Side-chain edits to a nanobody against Pseudomonas valyl-tRNA synthetase

A largely helical surface that mixes methionines and aromatic rings with charged groups poses a twofold problem: a binder must cover nonpolar side chains while supplying partners for the polar ones it shields from water. The site here belongs to Pseudomonas valyl-tRNA synthetase, and the sequence may represent a single domain.

Target sequence: MRNIRIALISFGVAGLAMSAQARELMPNDRYMCSWGAGTAARAQELKLAGVSLYAARQKIHSYKFSKSWMRMMAMGITEQTYDSPTRFKPEAVRQSFYNDCVKYKLARK

Starting nanobody: QVQLVESGGGLVQAEGSLRLSCLVSGDSLDFYNMGWYRQAPGKQREFVARIGLFGITNYADSVRGRFTISKDNSKKTLYLQMGSLQPEDTAVYYCRLSYYGDYWGQGTQVTVSS

In silico complex, binder last:
């Protein structure tokens, strides 16, 4: 409800059918998106280095993650990254993943 | 132990539609890379559609624009909506999850008659 004065001043007529307030990404979702983006960048590094998807999956399977959702997400991210035909630099993949993650989390409310 | 239960296959006329379902035992579907594959008689299993984290989808060229993959977390179900079906789409369709390797169900038969 921030800026009610702005919305009301133009009435009759706000061309703003703002059915929803501007949404903020929750801190937990920011962490997951940032962590996931880092994981996507690492998966892209492996892909560009010629590491097979099978070998990358074995590394994830054997790694000790601190939280149960991390292994599942890392497996999915790695497969998704290898499935893409693109060979963008890992940092471009990090940024694209983060942006897509944020858009997805905001849309799921 | 994740379990997959596929359903929704059957016989349909060309240009018809079917929706396949895959019921997944487990927690949220948002953490899985999931997909559909198919195998026609005498052919190797081929990729059909995939839905990754955050709902990012990818399709085989042969089905792009005709098939839609989706998921419903409240029902723990992965879907494949198949439209404009052609005889070449006749196959056994398999649901797949990425979580512990290549986990496959028994498949569901789709037969498209001309």
């Amino acid at each position: 409800m921030r800026n009610i004065r702005i919305a009301l001043i133009s009435f009759g007529v706000a061309g703003l059918a703002m059915s929803a307030q501007a949404r903020e990404l929750m801190p937990n979702d920011r962490y997951m998106c940032s962590w996931g983006a880092g994981t996507a960048a690492r998966a892209q590094e492996l892909k560009l280095a010629g590491v097979s998807l099978y070998a990358a999956r074995q590394k994830i399977h054997s790694y000790k993650f601190s939280k149960s959702w991390m292994r599942m997400m890392a497996m999915g991210i790695t497969e998704q990254t290898y499935d893409s035909p693109t060979r963008f630099k890992p940092e471009a993949v990090r940024q694209s993943f983060y942006n897509d993650c944020v858009k997805y989390k905001l849309a799921r409310k | 132990q994740v379990q997959l239960v596929e359903s929704g296959g059957g016989l349909v006329q060309a240009e018809g539609s079917l929706r396949l379902s895959c019921l997944v035992s487990g927690d949220s579907l948002d953490f899985y890379n999931m997909g559909w594959y198919r195998q026609a008689p005498g052919k190797q299993r081929e990729f059909v559609a995939r839905i990754g984290l955050f709902g990012i989808t990818n399709y085989a060229d042969s089905v792009r624009g005709r098939f839609t993959i989706s998921k419903d977390n409240s029902k723990k179900t992965l879907y494949l909506q198949m439209g404009s079906l052609q005889p070449e789409d006749t196959a056994v369709y398999y649901c797949r999850l990425s979580y512990y390797g290549d986990y496959w169900g028994q498949g569901t038969q789709v037969t498209v008659s001309s």

All structures are computed, and each change in binding reflects how a structure prediction model scores the interface, not a measurement. Numbering runs sequentially along each chain, without an antibody scheme. Each mutant is made from and compared with the reference, the best design so far, initially the starting nanobody.

The F31L+G55T+R96L mutant is predicted to bind more weakly. In the reference, binder Phe31 in CDR1 rests against target Met32 and Trp69, Gly55 in CDR2 grazes target Tyr104, and Arg96 in CDR3 forms a salt bridge with target Glu79. Losing the ring or the charge could matter, but the mutant cannot be placed reliably and the edits are not separable.

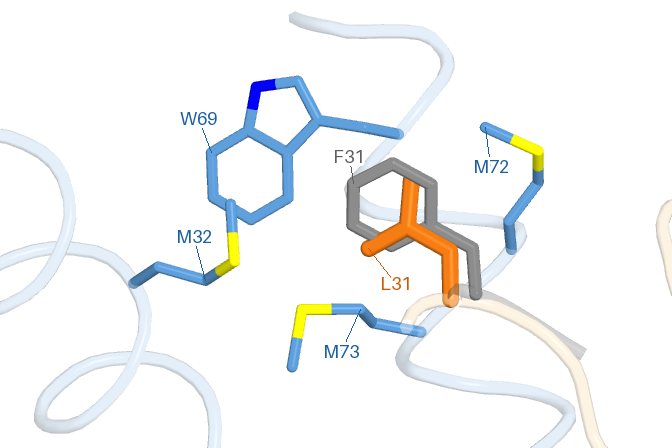
F31L is shown with the old side chain in gray, the new in orange, and target Met32, Trp69, Met72 and Met73 in blue. The close-ups each come from a single predicted structure, whose polar contacts are dashed; some don't hold up in repeat predictions, and the text doesn't count them.

With G101Y in CDR3, predicted binding is essentially unchanged. The new ring meets target His61, which also gains a backbone hydrogen bond with binder Tyr100. However, binder Asp102 approaches target Glu79, and their repulsion may cancel the benefit. The edit is not kept.

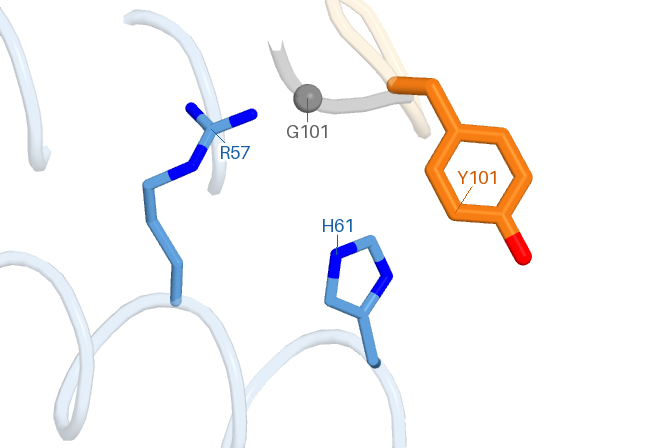
G101Y is shown with target Arg57 and His61.

D30G+F54L+I56P is expected to reduce affinity. It removes binder Asp30, which contacts target Tyr104 and pairs with target Arg108, and the CDR2 ring of Phe54, which lies on target Phe97, Cys101 and Tyr104. Proline may also distort CDR2, but no dependable pose is available to distinguish these causes.

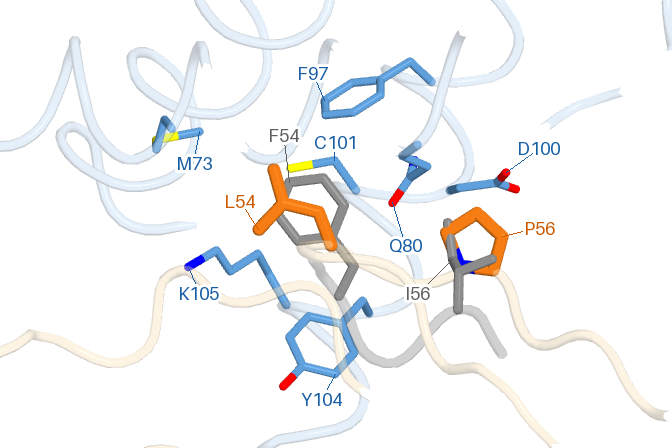
F54L and I56P are shown with target Gln80, Phe97, Cys101 and Tyr104.

I56L leaves predicted binding about the same. Binder Ile56 only brushes target Gln80, and leucine makes no lasting contact, so little seems at stake in this pose. Isoleucine stays.

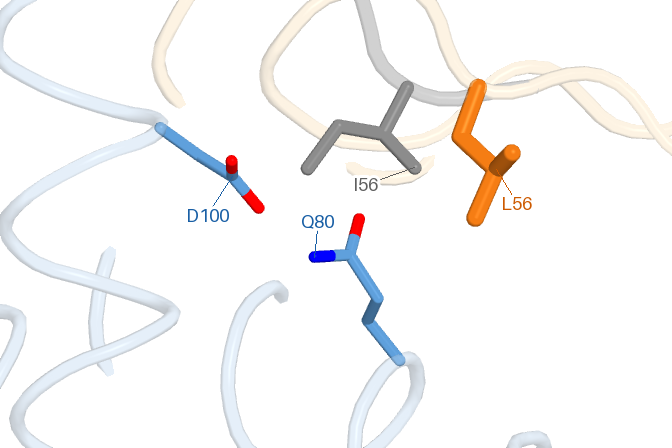
I56L is shown with target Gln80 and Asp100.

R50K+F54I+G55I is inferior by the score. These CDR2 edits shorten the side chain paired with target Asp83, remove the Phe54 ring and put a branched residue in place of a flexible glycine. Any could be responsible, and the mutant's placement is too uncertain to tell.

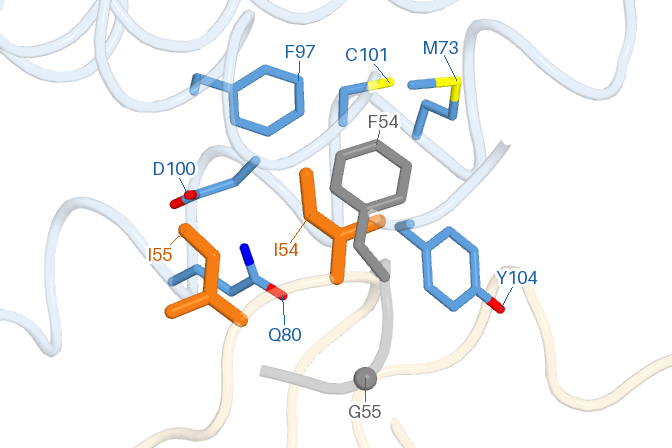
F54I and G55I are shown with target Phe97, Cys101 and Tyr104.

D30N+L53I+D102Y is comparable by the score and is not kept. Binder Asn30 lets go of target Tyr104 and Arg108, and Tyr102 makes only glancing contacts. Binder Ile53 preserves leucine's packing against target Met73, Gly76 and Ile77 but loses the backbone hydrogen bond to Gln80. The nanobody shifts, with Asn33 leaving target Glu79 and joining binder Arg96 at target Asp83, so gains may offset losses.

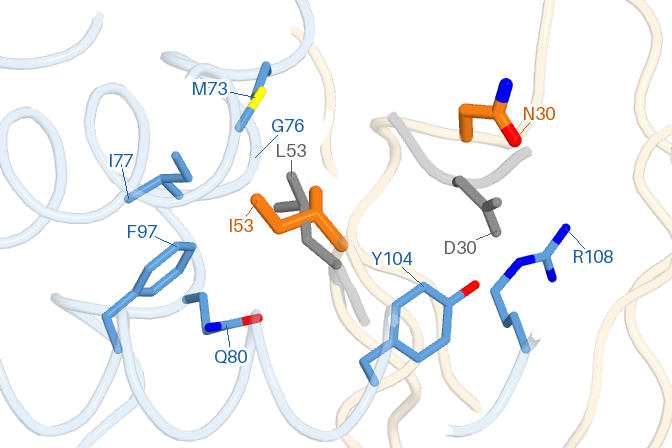
L53I and D30N are shown with target Met73, Gly76, Ile77, Gln80, Tyr104 and Arg108.

The F31I mutant is predicted to bind about as tightly as the reference. Isoleucine trades the ring's contacts with target Met32 and Trp69 for packing against Met72, apparently an even exchange of nonpolar surface. Phenylalanine is retained.

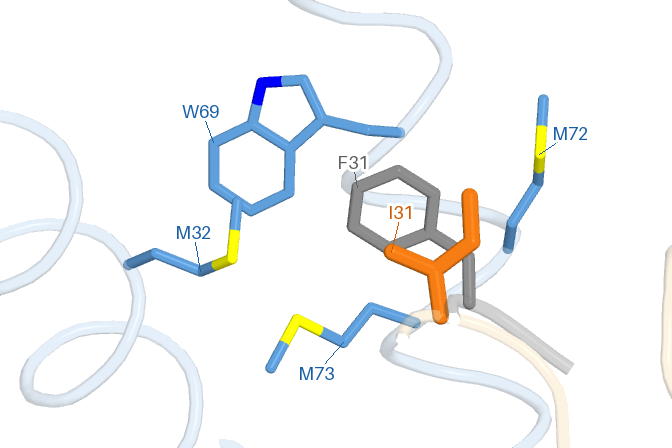
F31I is shown with target Met32, Trp69, Met72 and Met73.

N58T has no appreciable effect on predicted binding. Asn58 in CDR2 only skims target Asp83, and threonine finds no steady partner, as suits a peripheral position. The starting nanobody remains the reference.

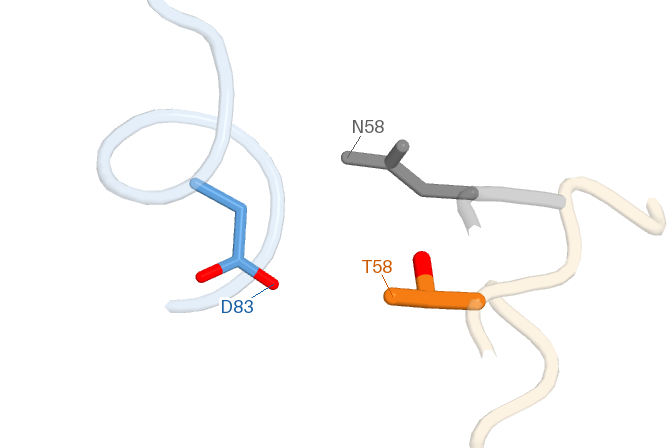
N58T is shown with target Asp83.

D30E is expected to enhance affinity greatly and becomes the reference. The longer CDR1 acid leaves target Tyr104 and Arg108 for a salt bridge with Lys105, and the nanobody repositions. Binder Asn33 moves from target Gly76 and Glu79 to pack against Gln80 and hydrogen-bond with Asp83. Binder Ile56 reaches target Asp100, while binder Tyr32 leaves target Met72. The rearrangement probably contributes, although a partly similar shift in the mutant containing D30N brings no net gain.

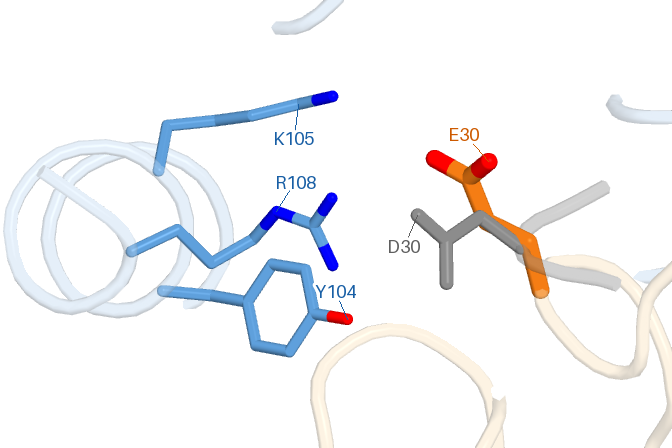
D30E is shown with target Tyr104, Lys105 and Arg108.

The Y99E mutant is predicted to bind far more weakly. Tyr99 in CDR3 covers target Met72 and Met75, whereas glutamate scarcely reaches target Met75 and Glu79. Binder Asn33 also loses its hold on target Gln80 and Asp83. A carboxylate seems poorly suited to a methionine patch bordered by another acid.

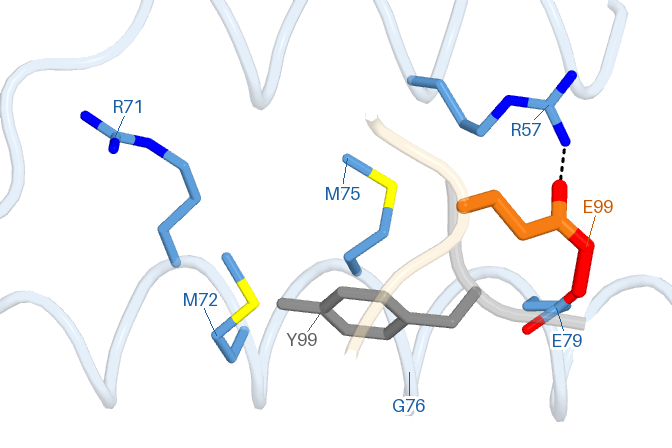
Y99E is shown with target Met72, Met75, Gly76 and Glu79.

With Y99F+Y100G+G101R, predicted binding is improved, and all three edits enter the reference. Binder Phe99 keeps the methionine contacts and adds target Gly76. Binder Gly100 gives up tyrosine's packing against target Arg57, His61 and Met75 but retains the backbone hydrogen bond to Glu79. Binder Arg101 loses the corresponding bond made by glycine and hardly touches the target. Elsewhere, binder Phe54 gains target Asp100. Closer seating of the rings may explain the gain, but no single edit can be credited.

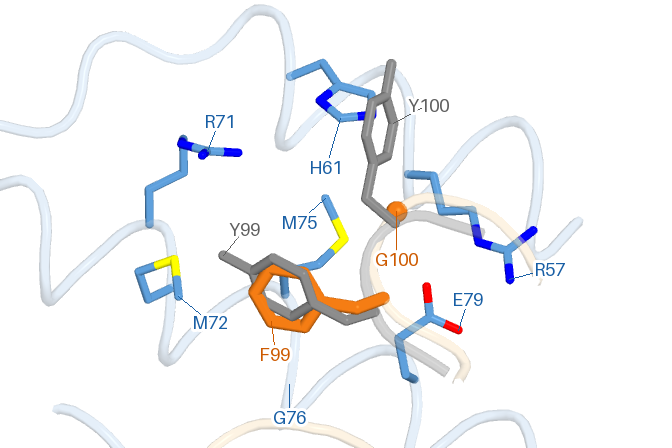
Y99F and Y100G are shown with target Arg57, His61, Met72, Met75, Gly76 and Glu79.

F54G is expected to reduce affinity sharply. The binder's ring spans target Phe97, Asp100, Cys101 and Tyr104, while glycine keeps only a faint contact with Tyr104. This isolated edit suggests that the ring is a principal anchor.

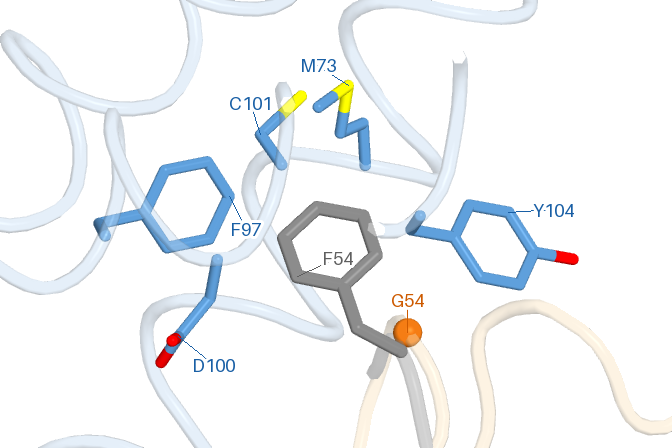
F54G is shown with target Phe97, Asp100, Cys101 and Tyr104.

The G55M mutant is predicted to bind more tightly and becomes the reference. Glycine has no steady contact here, whereas methionine lies against target Tyr104, plausibly extending the nonpolar patch around binder Phe54. The earlier threonine and isoleucine came with other edits on the starting design, so they do not establish that branching is harmful.

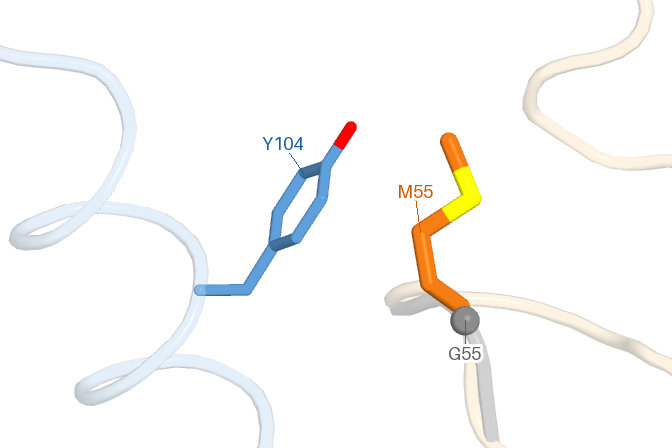
G55M is shown with target Tyr104.

R50K, now made alone, reduces predicted binding. Lysine keeps the salt bridge and packing with target Asp83 but lacks arginine's hydrogen bond to that residue's backbone. Binder Asn33 and Arg96 also disengage from target Asp83, and gains elsewhere, including binder Tyr32 against target Met72, do not compensate. The broad guanidinium group appears to organize a network that charge alone cannot.

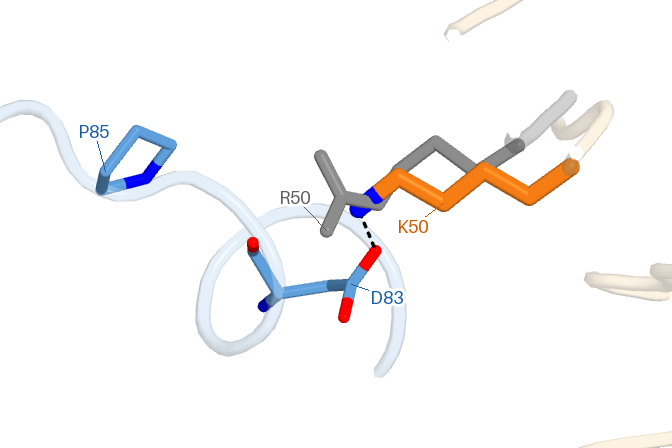
R50K is shown with target Asp83 and Pro85.

R50Y+R96Y+G100D is far inferior by the score. The arginine salt bridges to target Asp83 disappear, and binder Asp100 lacks glycine's backbone hydrogen bond to target Glu79. In the shifted pose, binder Tyr50 and Asn33 bond to target Glu79, and binder Tyr96 has no stable partner. Removing positive charge and adding an acid probably suits this acidic stretch poorly, though each edit's share is unknown.

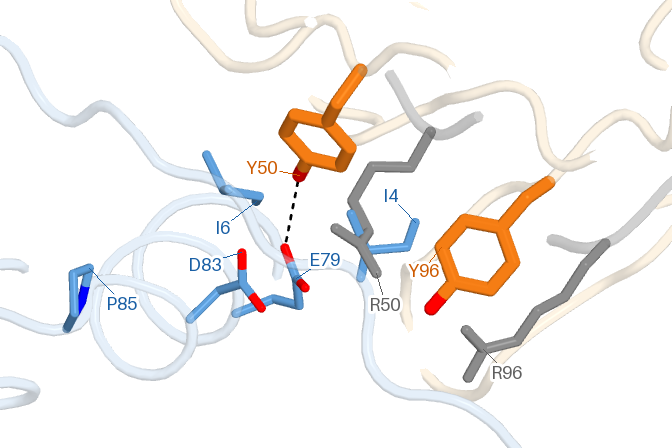
R50Y and R96Y are shown with target Glu79, Asp83 and Pro85.

F54Y leaves predicted binding essentially unchanged and is not adopted. Tyrosine still covers target Phe97, Cys101 and Tyr104, although it loses Asp100, and binder Leu53 slips off target Ile77. The aromatic ring seems to be what counts, with the hydroxyl tolerated.

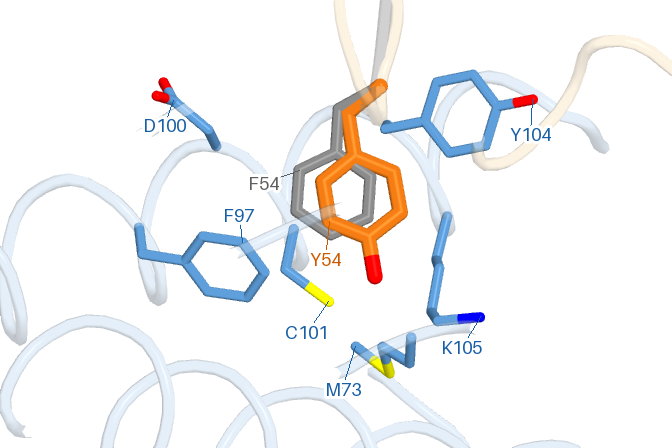
F54Y is shown with target Phe97, Asp100, Cys101 and Tyr104.

The F31M mutant is predicted to bind much more weakly. Binder Phe31 now sits on target Met72 and Met73, and methionine keeps only Met72. Binder Phe54 and Phe99 also lose target Asp100 and Gly76, respectively, suggesting that the rigid ring braces the wider interface. Since F31I is neutral in the starting design, this role may depend on the newer pose.

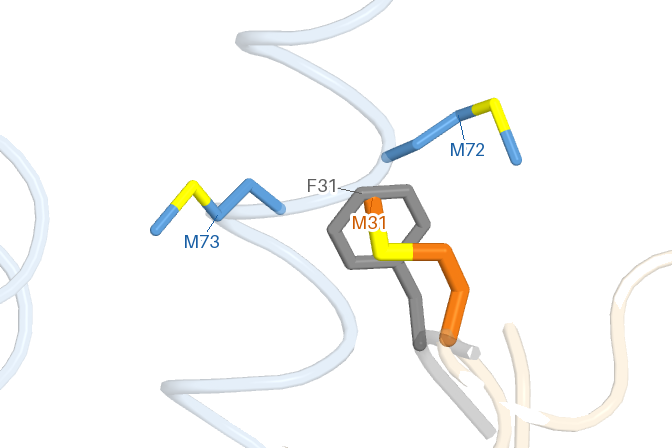
F31M is shown with target Met72 and Met73.

With S98D, predicted binding is greatly reduced. Ser98 in CDR3 hydrogen-bonds to target Arg57 and Glu79. Aspartate forms a salt bridge with the former but brings like charge beside the latter. The nanobody moves, its Arg50 engaging target Glu79 and its Asn33 losing target Asp83. A hydroxyl, able to donate and accept hydrogen bonds, probably fits better between opposite charges.

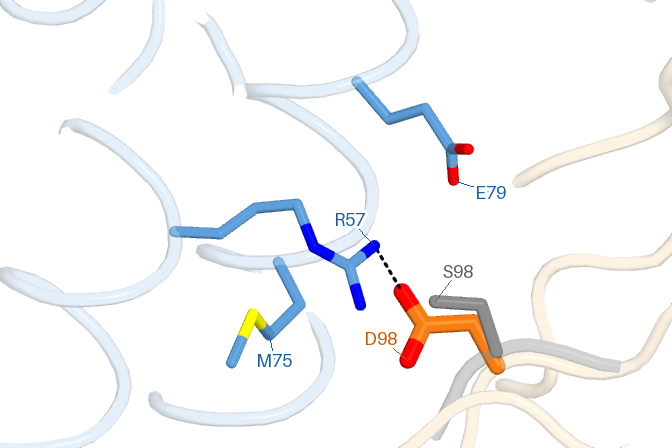
S98D is shown with target Arg57, Met75 and Glu79, with the old binder laid onto the new pose.

The best design overall carries D30E+G55M+Y99F+Y100G+G101R. It is predicted to bind far more tightly than the starting nanobody, and its interface is modelled with confidence.

Final sequence: QVQLVESGGGLVQAEGSLRLSCLVSGDSLEFYNMGWYRQAPGKQREFVARIGLFMITNYADSVRGRFTISKDNSKKTLYLQMGSLQPEDTAVYYCRLSFGRDYWGQGTQVTVSS

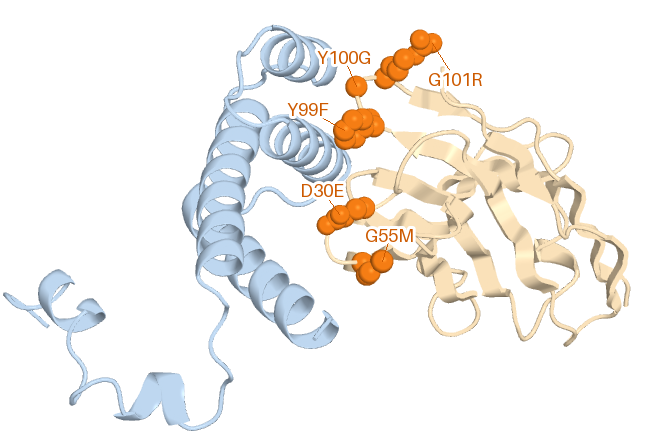
The whole final complex is shown with the target in pale blue, the binder in pale orange and the side chains that differ from the start as orange spheres.

The predictions favor a binder that combines aromatic packing with a precise polar network. Binder Phe31 and Phe99 cover the patch formed by target Met72, Met73 and Met75. Phenylalanine or tyrosine at binder position 54 covers target Phe97, Cys101 and Tyr104, flanked by the binder's nonpolar Leu53, Met55 and Ile56. Target Asp83 is best served by binder Arg50, Arg96 and Asn33, and target Glu79 by the binder's Ser98 hydroxyl and Gly100 backbone, while binder Asp102 pairs with target Arg57. Glutamate is preferred to aspartate at binder position 30, perhaps through its effect on the pose, since its salt bridge is not a steady feature of the final interface. The predictions disfavor removing the ring at binder position 54, methionine at 31, lysine at 50, and acidic side chains at 98 or 99, close to target Glu79.